# A minibinder against a DUF6314 domain-containing protein from Magnetovibrio

Target sequence: MGRSTQGAPLNVEDLYGFLEGTWQFERKVHDTLLGQEGDCIGVAQFYANGNTLNYEEEGELTMGEIVVSTERKYLYKFIAPSMAEVRFSDGRFFHVLDLTKGMVRVEHQCGDDTYHGVYRVVEPRMWLSVWRIIGPRKSQVITTRYLRVTAN

Starting binder, 67 residues: MLELSEKEMYALLNMAYQDKQISPELESEPYIEYDEDGNPVEVIAVTAAVIDEDEPKVVTLFIRKKR

Backbone model:
């Protein structure tokens, strides 16, 4: 009996096939600069378009007694079956995603804000991301859990 | 009463637009909208500037109170 141990993520060789489809997500945001916490629950979809998966998410963010609807879009442009360039919706480069080892650390610089990300595949239908964003006016830790929606 | 401090507003925008640089520009007075069941919901509309390298954009968020 092997449990998928805390340090043994699941390798992904077909990243396009792994991501394509619909995912539920739960996201916790800890704003360490302003001392606020937010929770976001929603649905994310990876739509196939040739060598690109169009990522679109919609969620409901709650901070204390406050609620707002959110949306976010990315382009996942595949340069190999196991490797995608993740880009913002306007095409600017964000980072590379390679989950052949089930986990990857990525970085991005946006102005004075530094982004450190970790992706981890836990199960065939579950993956996680953790982002730390550090800048003069922003300091956040963002944890997102994605669970594949069973289509039938 | 639906009210947000300046700190709460920045925190909310940073959480909603975590991959963008964003600042609030205009905040409406609270007003009433009605949900699908006909119940009144207090709303504040916030117009914010998305500050990116390409072109500035303006977004509007509709902030409501959790029930």
């Amino acid at each position: 009996m092997g449990r998928s141990t805390q340090g043994a993520p699941l390798n992904v060789e077909d990243l396009y096939g792994f991501l394509e489809g619909t995912w539920q997500f739960e996201r916790k945001v800890h704003d360490t600069l302003l001392g606020q916490e937010g929770d976001c629950i929603g649905v994310a979809q990876f739509y196939a378009n040739g060598n690109t998966l169009n990522y679109e998410e919609e969620g409901e963010l709650t901070m204390g007694e406050i609620v707002v609807s959110t949306e976010r879009k990315y382009l996942y442009k595949f340069i190999a079956p196991s490797m995608a360039e993740v880009r913002f919706s306007d095409g600017r480069f964000f980072h590379v995603l390679d989950l052949t080892k089930g986990m990857v650390r990525v970085e991005h610089q946006c102005g004075d804000d530094t982004y450190h990300g970790v992706y981890r595949v836990v199960e065939p239908r579950m993956w996680l991301s953790v982002w730390r964003i550090i800048g003069p006016r922003k300091s956040q830790v963002i944890t997102t859990r994605y669970l594949r929606v069973t289509a039938n | 009463m639906l009210e947000l401090s300046e700190k709460e507003m920045y925190a909310l925008l940073n959480m909603a637009y975590q991959d963008k640089q964003i600042s609030p520009e205009l905040e409406s007075e609270p007003y009433i909208e009605y949900d699908e069941d006909g119940n009144p919901v207090e709303v504040i509309a916030v117009t914010a500037a998305v500050i990116d390298e390409d072109e500035p954009k303006v977004v509007t968020l509709f902030i409501r109170k959790k029930r």

The site consisted mostly of β-strands and their connecting loops. The binder's helix lay against target residues including Leu34, Gln36, Leu61 and Met63, and the loop after it reached the target's Arg72, Tyr74 and Phe88. The binder's fourth strand paired with the target at Val67, while an acidic binder loop faced the target's Arg92.

All structures here were modeled, and every effect on binding is a prediction, not a measurement. Each mutant carried one edit to the parent sequence, the best design up to that point.

## The fourth strand, the helix and the loop after it

The Arg64→Gly mutant looked like a far worse binder than the parent sequence in the prediction. Arg64 had formed a salt bridge with the target's Glu60, and had both packed against and paired backbones with its Val67. The mutant had no reliable pose. Glycine gives up the charge and loosens a strand, and either could have mattered.

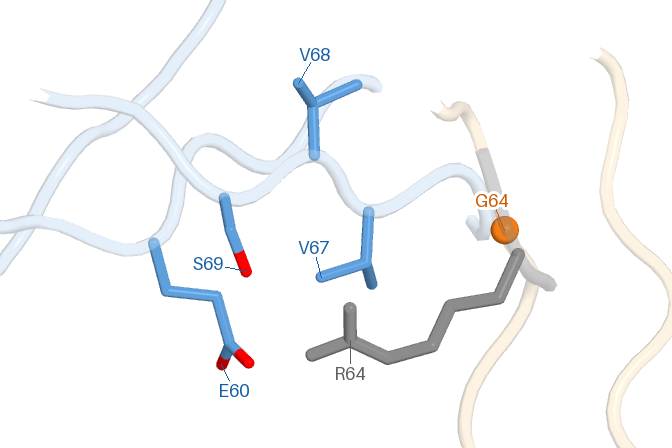
Arg64→Gly near Glu60 and Val67, with the old side chain gray, the new residue orange and target residues blue. Dashes in these pictures mark polar contacts in a single prediction; some don't hold up in repeat predictions, and the text doesn't count them.

With Asp19→Met, predicted affinity fell steeply. Asp19 had hydrogen-bonded to the target's Tyr74 and rested against that ring and Phe88. The mutant could not be placed with confidence, suggesting that a greasy chain was no substitute for the carboxylate.

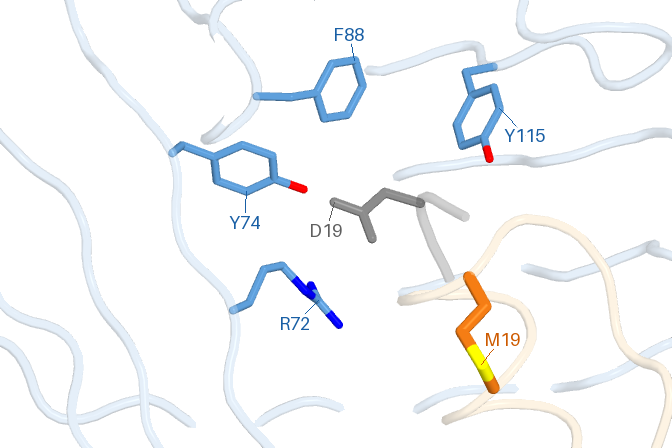
Asp19→Met, laid onto the earlier pose, near the target's Arg72, Tyr74 and Phe88.

Modeled binding after Tyr10→Leu was better than that of the parent sequence. The tyrosine had only grazed the target's Leu34, whereas leucine packed against it, plausibly a better nonpolar fit. The edit was carried forward.

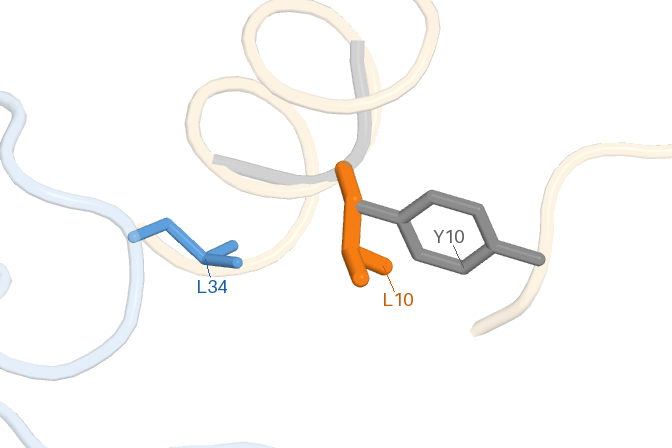
Tyr10→Leu beside the target's Leu34.

Edited by Asp19→Gln, the binder was expected to bind much less strongly. No dependable pose replaced the contacts with the target's Tyr74 and Phe88. Glutamine can hydrogen-bond, so polarity alone seemed insufficient; aspartate's short reach or charge probably mattered.

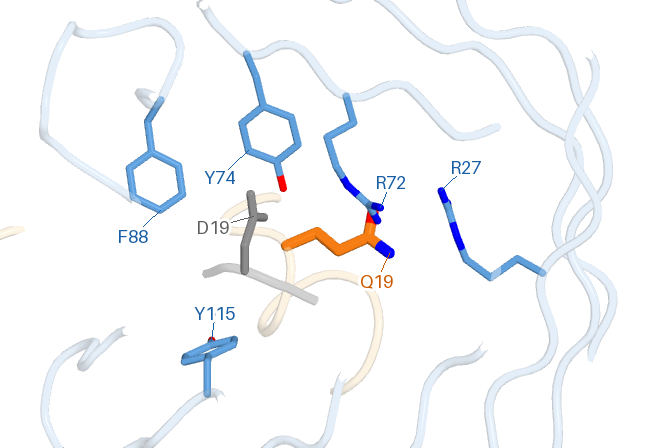
Asp19→Gln, laid onto the earlier pose, near the target's Arg27, Arg72, Tyr74 and Phe88.

The Met15→Leu mutant appeared a much poorer binder in the model. Methionine had packed against the target's Val29, Gln36, Glu37, Gly38, Leu61 and Met63. Leucine kept only Val29, although its backbone bonded to the target's Arg72, and the binder's Asp19 lost its bond to Tyr74. This pocket apparently needed a long, flexible, unbranched chain.

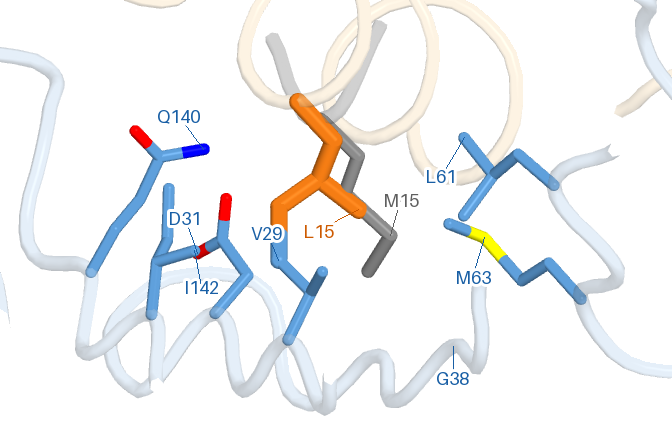
Met15→Leu among the target's Val29, Gly38, Leu61 and Met63.

## The rim of the interface and the Tyr74 contact

With Phe62→Leu, computed affinity roughly matched that of the parent sequence. Both side chains barely reached the target's Val67 and Val68, and leucine also brushed Ser69, so the ring seemed to contribute little. The edit was not kept.

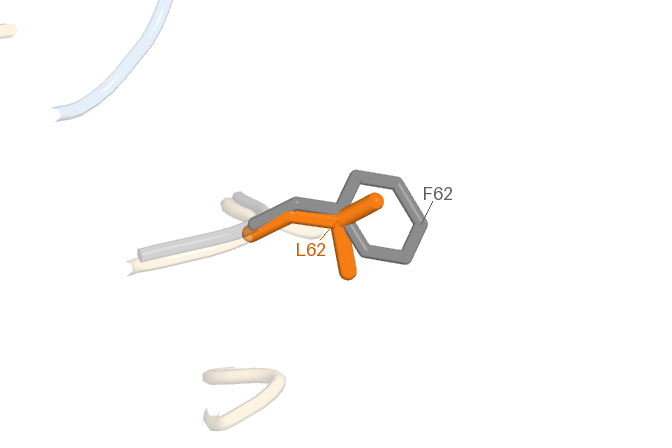
Phe62→Leu, with no target residue close enough to be drawn.

Predicted binding after Leu4→Tyr was worse. Both residues packed against the target's Ile66, but the binder's Asp19 lost its hydrogen bond to the target's Tyr74. The larger ring may have shifted how the binder sat.

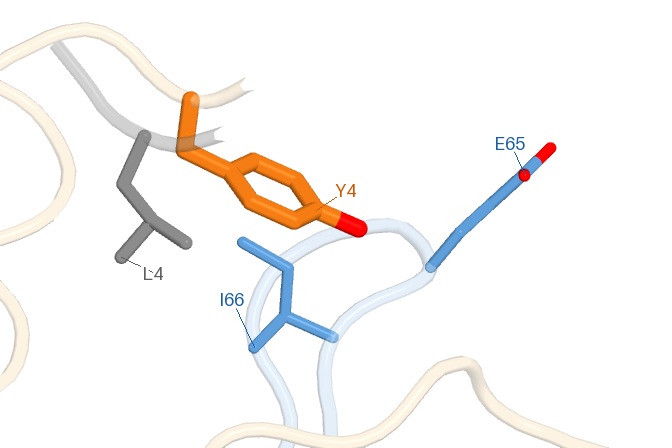
Leu4→Tyr near the target's Glu65 and Ile66.

Given Lys7→Pro, the binder was expected to bind about as strongly as before. Lysine's packing against the target's Leu34 dwindled to a light touch. That contact seemed dispensable, and proline is often tolerated near the start of a helix. The parent sequence stayed unchanged.

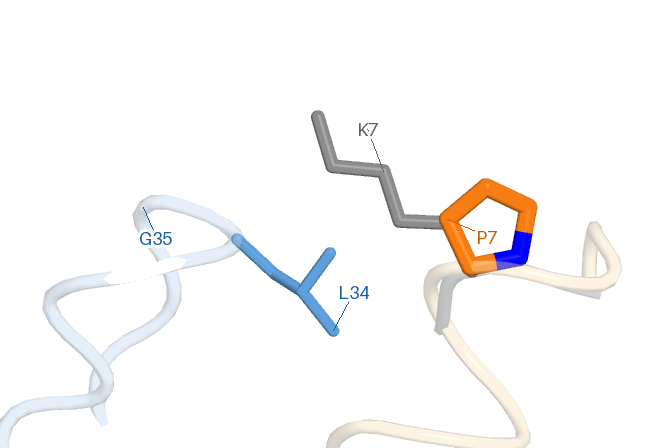
Lys7→Pro beside the target's Leu34 and Gly35.

The Asp19→Ile mutant was modeled as a far weaker binder. Isoleucine lost the contacts with the target's Tyr74 and Phe88 and merely skimmed Lys138. Like methionine and glutamine, it lacked the short carboxylate that this spot seemed to require.

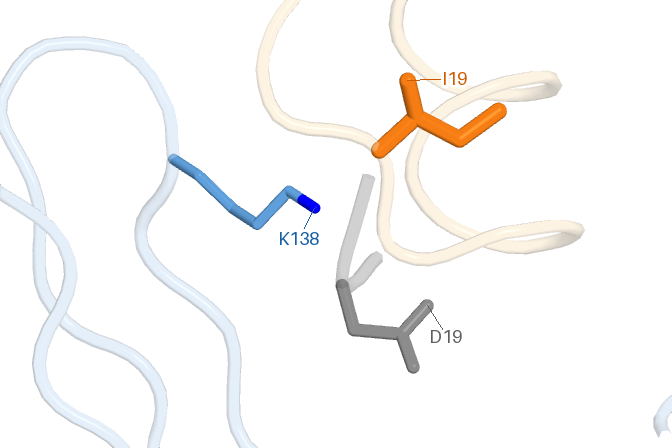
Asp19→Ile near the target's Lys138, with the old binder laid onto the new pose.

## The helix face and the flanking loops

With Ala11→Ile, predicted affinity decreased. Alanine had packed against the target's Leu34 and Gln36, and isoleucine added Asp31. However, the binder's Leu10, Leu12 and Asn14 lost their respective contacts with the target's Leu34, Val68 and Gln140. The added bulk probably nudged the helix off its seat.

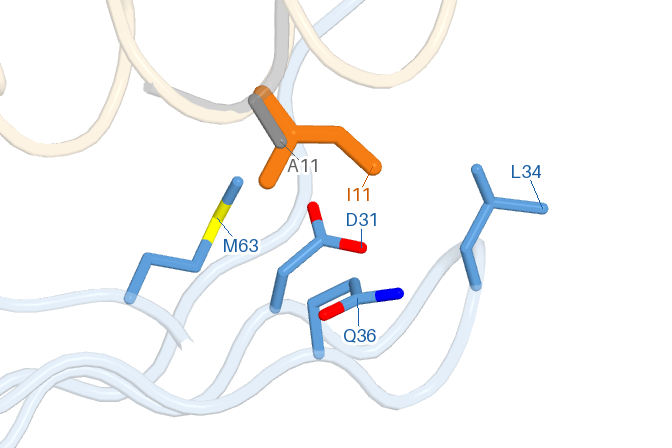
Ala11→Ile among the target's Asp31, Leu34, Gln36 and Met63.

Computed binding after Ala11→Lys was far worse than that of the parent sequence. Lysine kept the target's Leu34 but lost Gln36 and formed no salt bridge with Asp31. Despite gains elsewhere, the binder's Lys7 and Leu10 left Leu34, and its Met15 left the target's Gly38. A long, charged chain appeared to suit this tight space even less.

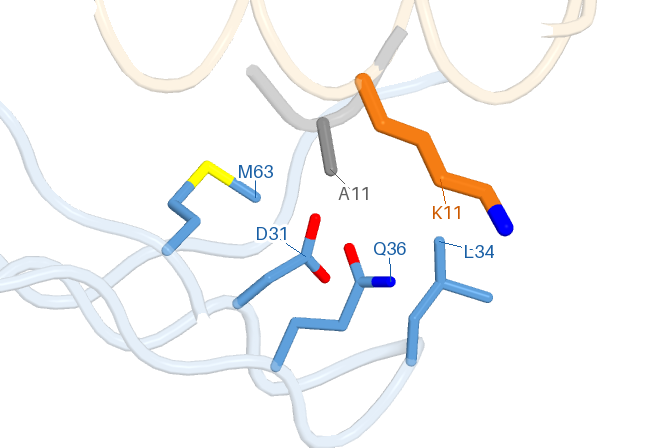
Ala11→Lys among the target's Asp31, Leu34, Gln36 and Met63.

Edited by Glu53→Asp, the binder was predicted to hold the target about as well. Glutamate had hardly touched the target's Arg92. Aspartate formed a salt bridge with it but also approached the target's like-charged Asp90, and the two effects may have canceled. The edit was not retained.

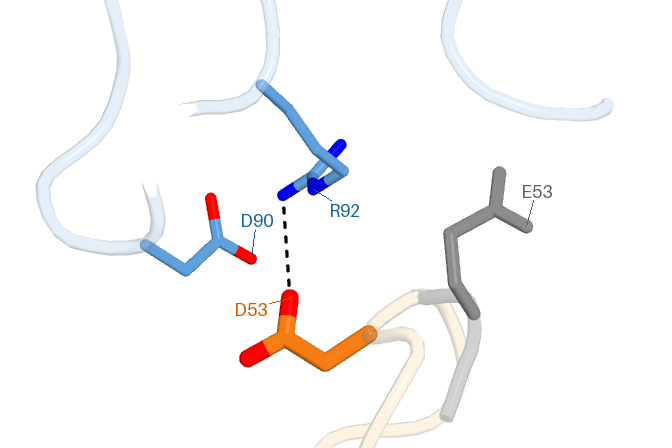
Glu53→Asp near the target's Asp90 and Arg92.

The Leu4→Phe mutant looked like a weaker binder in the prediction. Packing against the target's Ile66 persisted, but the binder's Ala11 lost touch with the target's Leu34. Since tyrosine had also fared worse, ring bulk was a likelier cause than the hydroxyl.

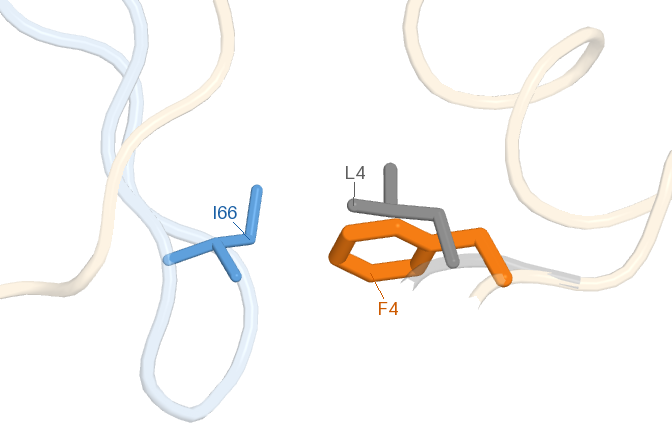
Leu4→Phe beside the target's Ile66.

With Leu12→Lys, modeled affinity dropped sharply. Leucine had nestled among the target's Leu61, Met63, Ile66 and Val68, and the mutant yielded no trustworthy pose. Burying a charge in this nonpolar patch was the likely cost.

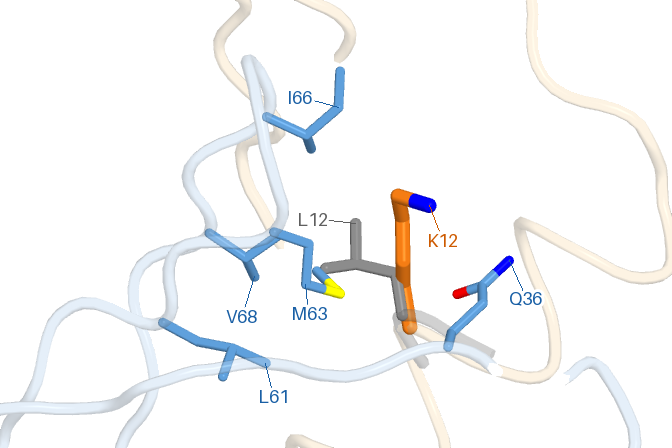
Leu12→Lys near the target's Leu61, Met63, Ile66 and Val68.

Predicted binding after Ala11→Leu was worse. Leucine added the target's Asp31 and Met63 to alanine's contacts, yet the binder's Leu10, Leu12 and Asn14 suffered the same losses as with isoleucine. Extra contact at one position again seemed to cost the fit of the wider helix.

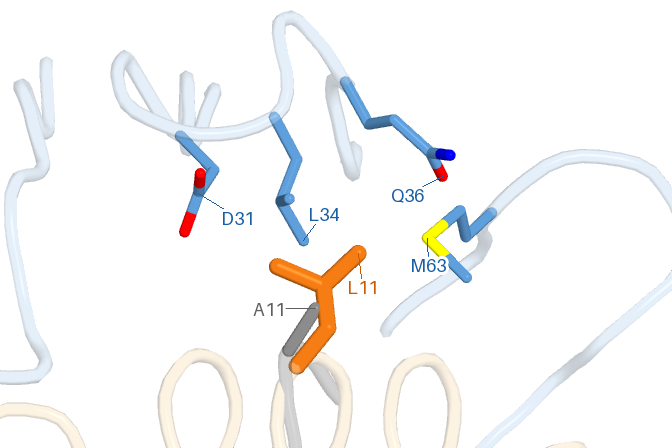
Ala11→Leu among the target's Asp31, Leu34, Gln36 and Met63.

## The surfaces around the target's Ile66 and Arg72

Given Ile63→Val, the binder was expected to bind more strongly. In the parent sequence, isoleucine had only brushed the target's Ile66 and Val67, whereas valine packed against Ile66 and Val68. The shorter side chain, still β-branched and suited to a strand, may have allowed a closer fit. The edit was carried forward.

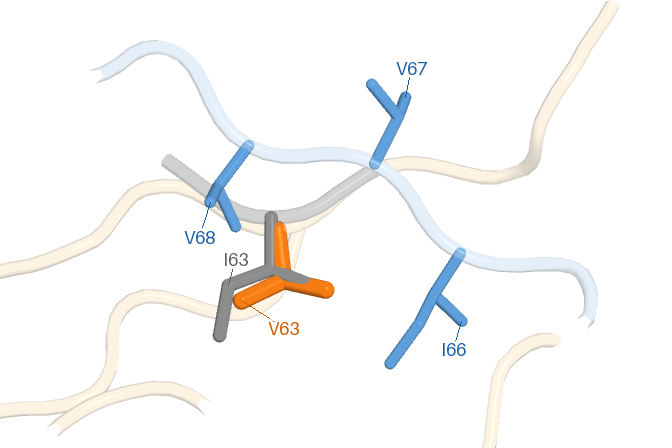
Ile63→Val near the target's Ile66, Val67 and Val68.

The Gln18→Ala mutant was predicted to be a better binder than the parent sequence. Alanine gave up glutamine's hydrogen bond to the target's Arg72 and its packing against Arg72 and Ile142, but kept the backbone bonds to Tyr115 and Lys138. The binder's Met15 backbone now bonded to Arg72, and its Gln21 to the backbone of the target's Cys110. The binder's Leu4 and Leu10 lost their packing, and its Tyr17 lost a backbone bond. Removing bulk may have let the loop settle, though the contacts did not clearly explain the net gain. The edit was kept.

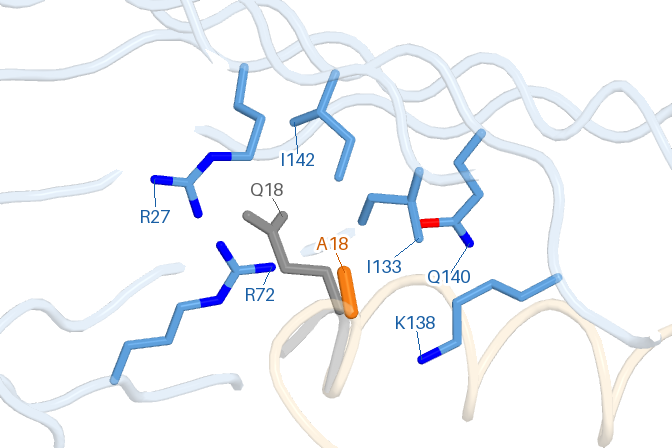
Gln18→Ala near the target's Arg72, Lys138 and Ile142.

## The interface as a whole

The best design combined Tyr10→Leu, Ile63→Val and Gln18→Ala. It was predicted to bind far better than the starting binder, with a confidently modeled interface.

Final sequence: MLELSEKEMLALLNMAYADKQISPELESEPYIEYDEDGNPVEVIAVTAAVIDEDEPKVVTLFVRKKR

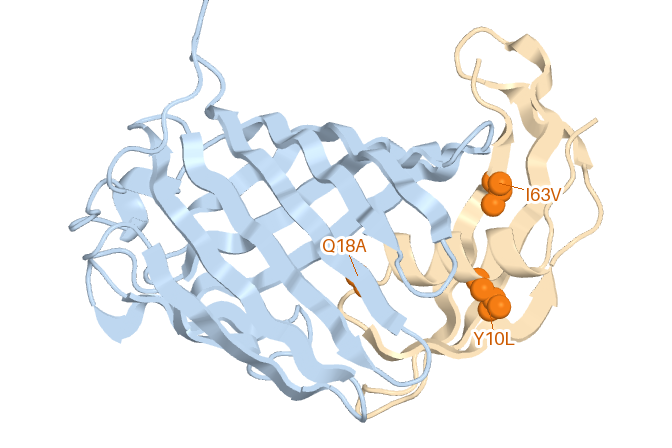
The final complex, with the target pale blue, the binder pale orange and the side chains that differ from the start as orange spheres.

The predictions favored an interface carried by four binder residues. Leu12 supplied a nonpolar side chain for the patch around the target's Met63, Ile66 and Val68, and Met15 a flexible one for the pocket between the target's Val29 and Leu61. Asp19 offered a short carboxylate to the target's Tyr74. Arg64 brought a positive charge to the target's Glu60 and a strand backbone to its Val67.

Around these, the models preferred modest size: alanine at binder positions 11 and 18, valine at 63, and leucine over aromatic rings at 4 and 10, although neither leucine still packed on the target in the final model. Positions 7, 53 and 62 tolerated the substitutions tried. The predictions argued against bulk at 11, lysine at 12, branching at 15, glycine at 64 and replacing Asp19.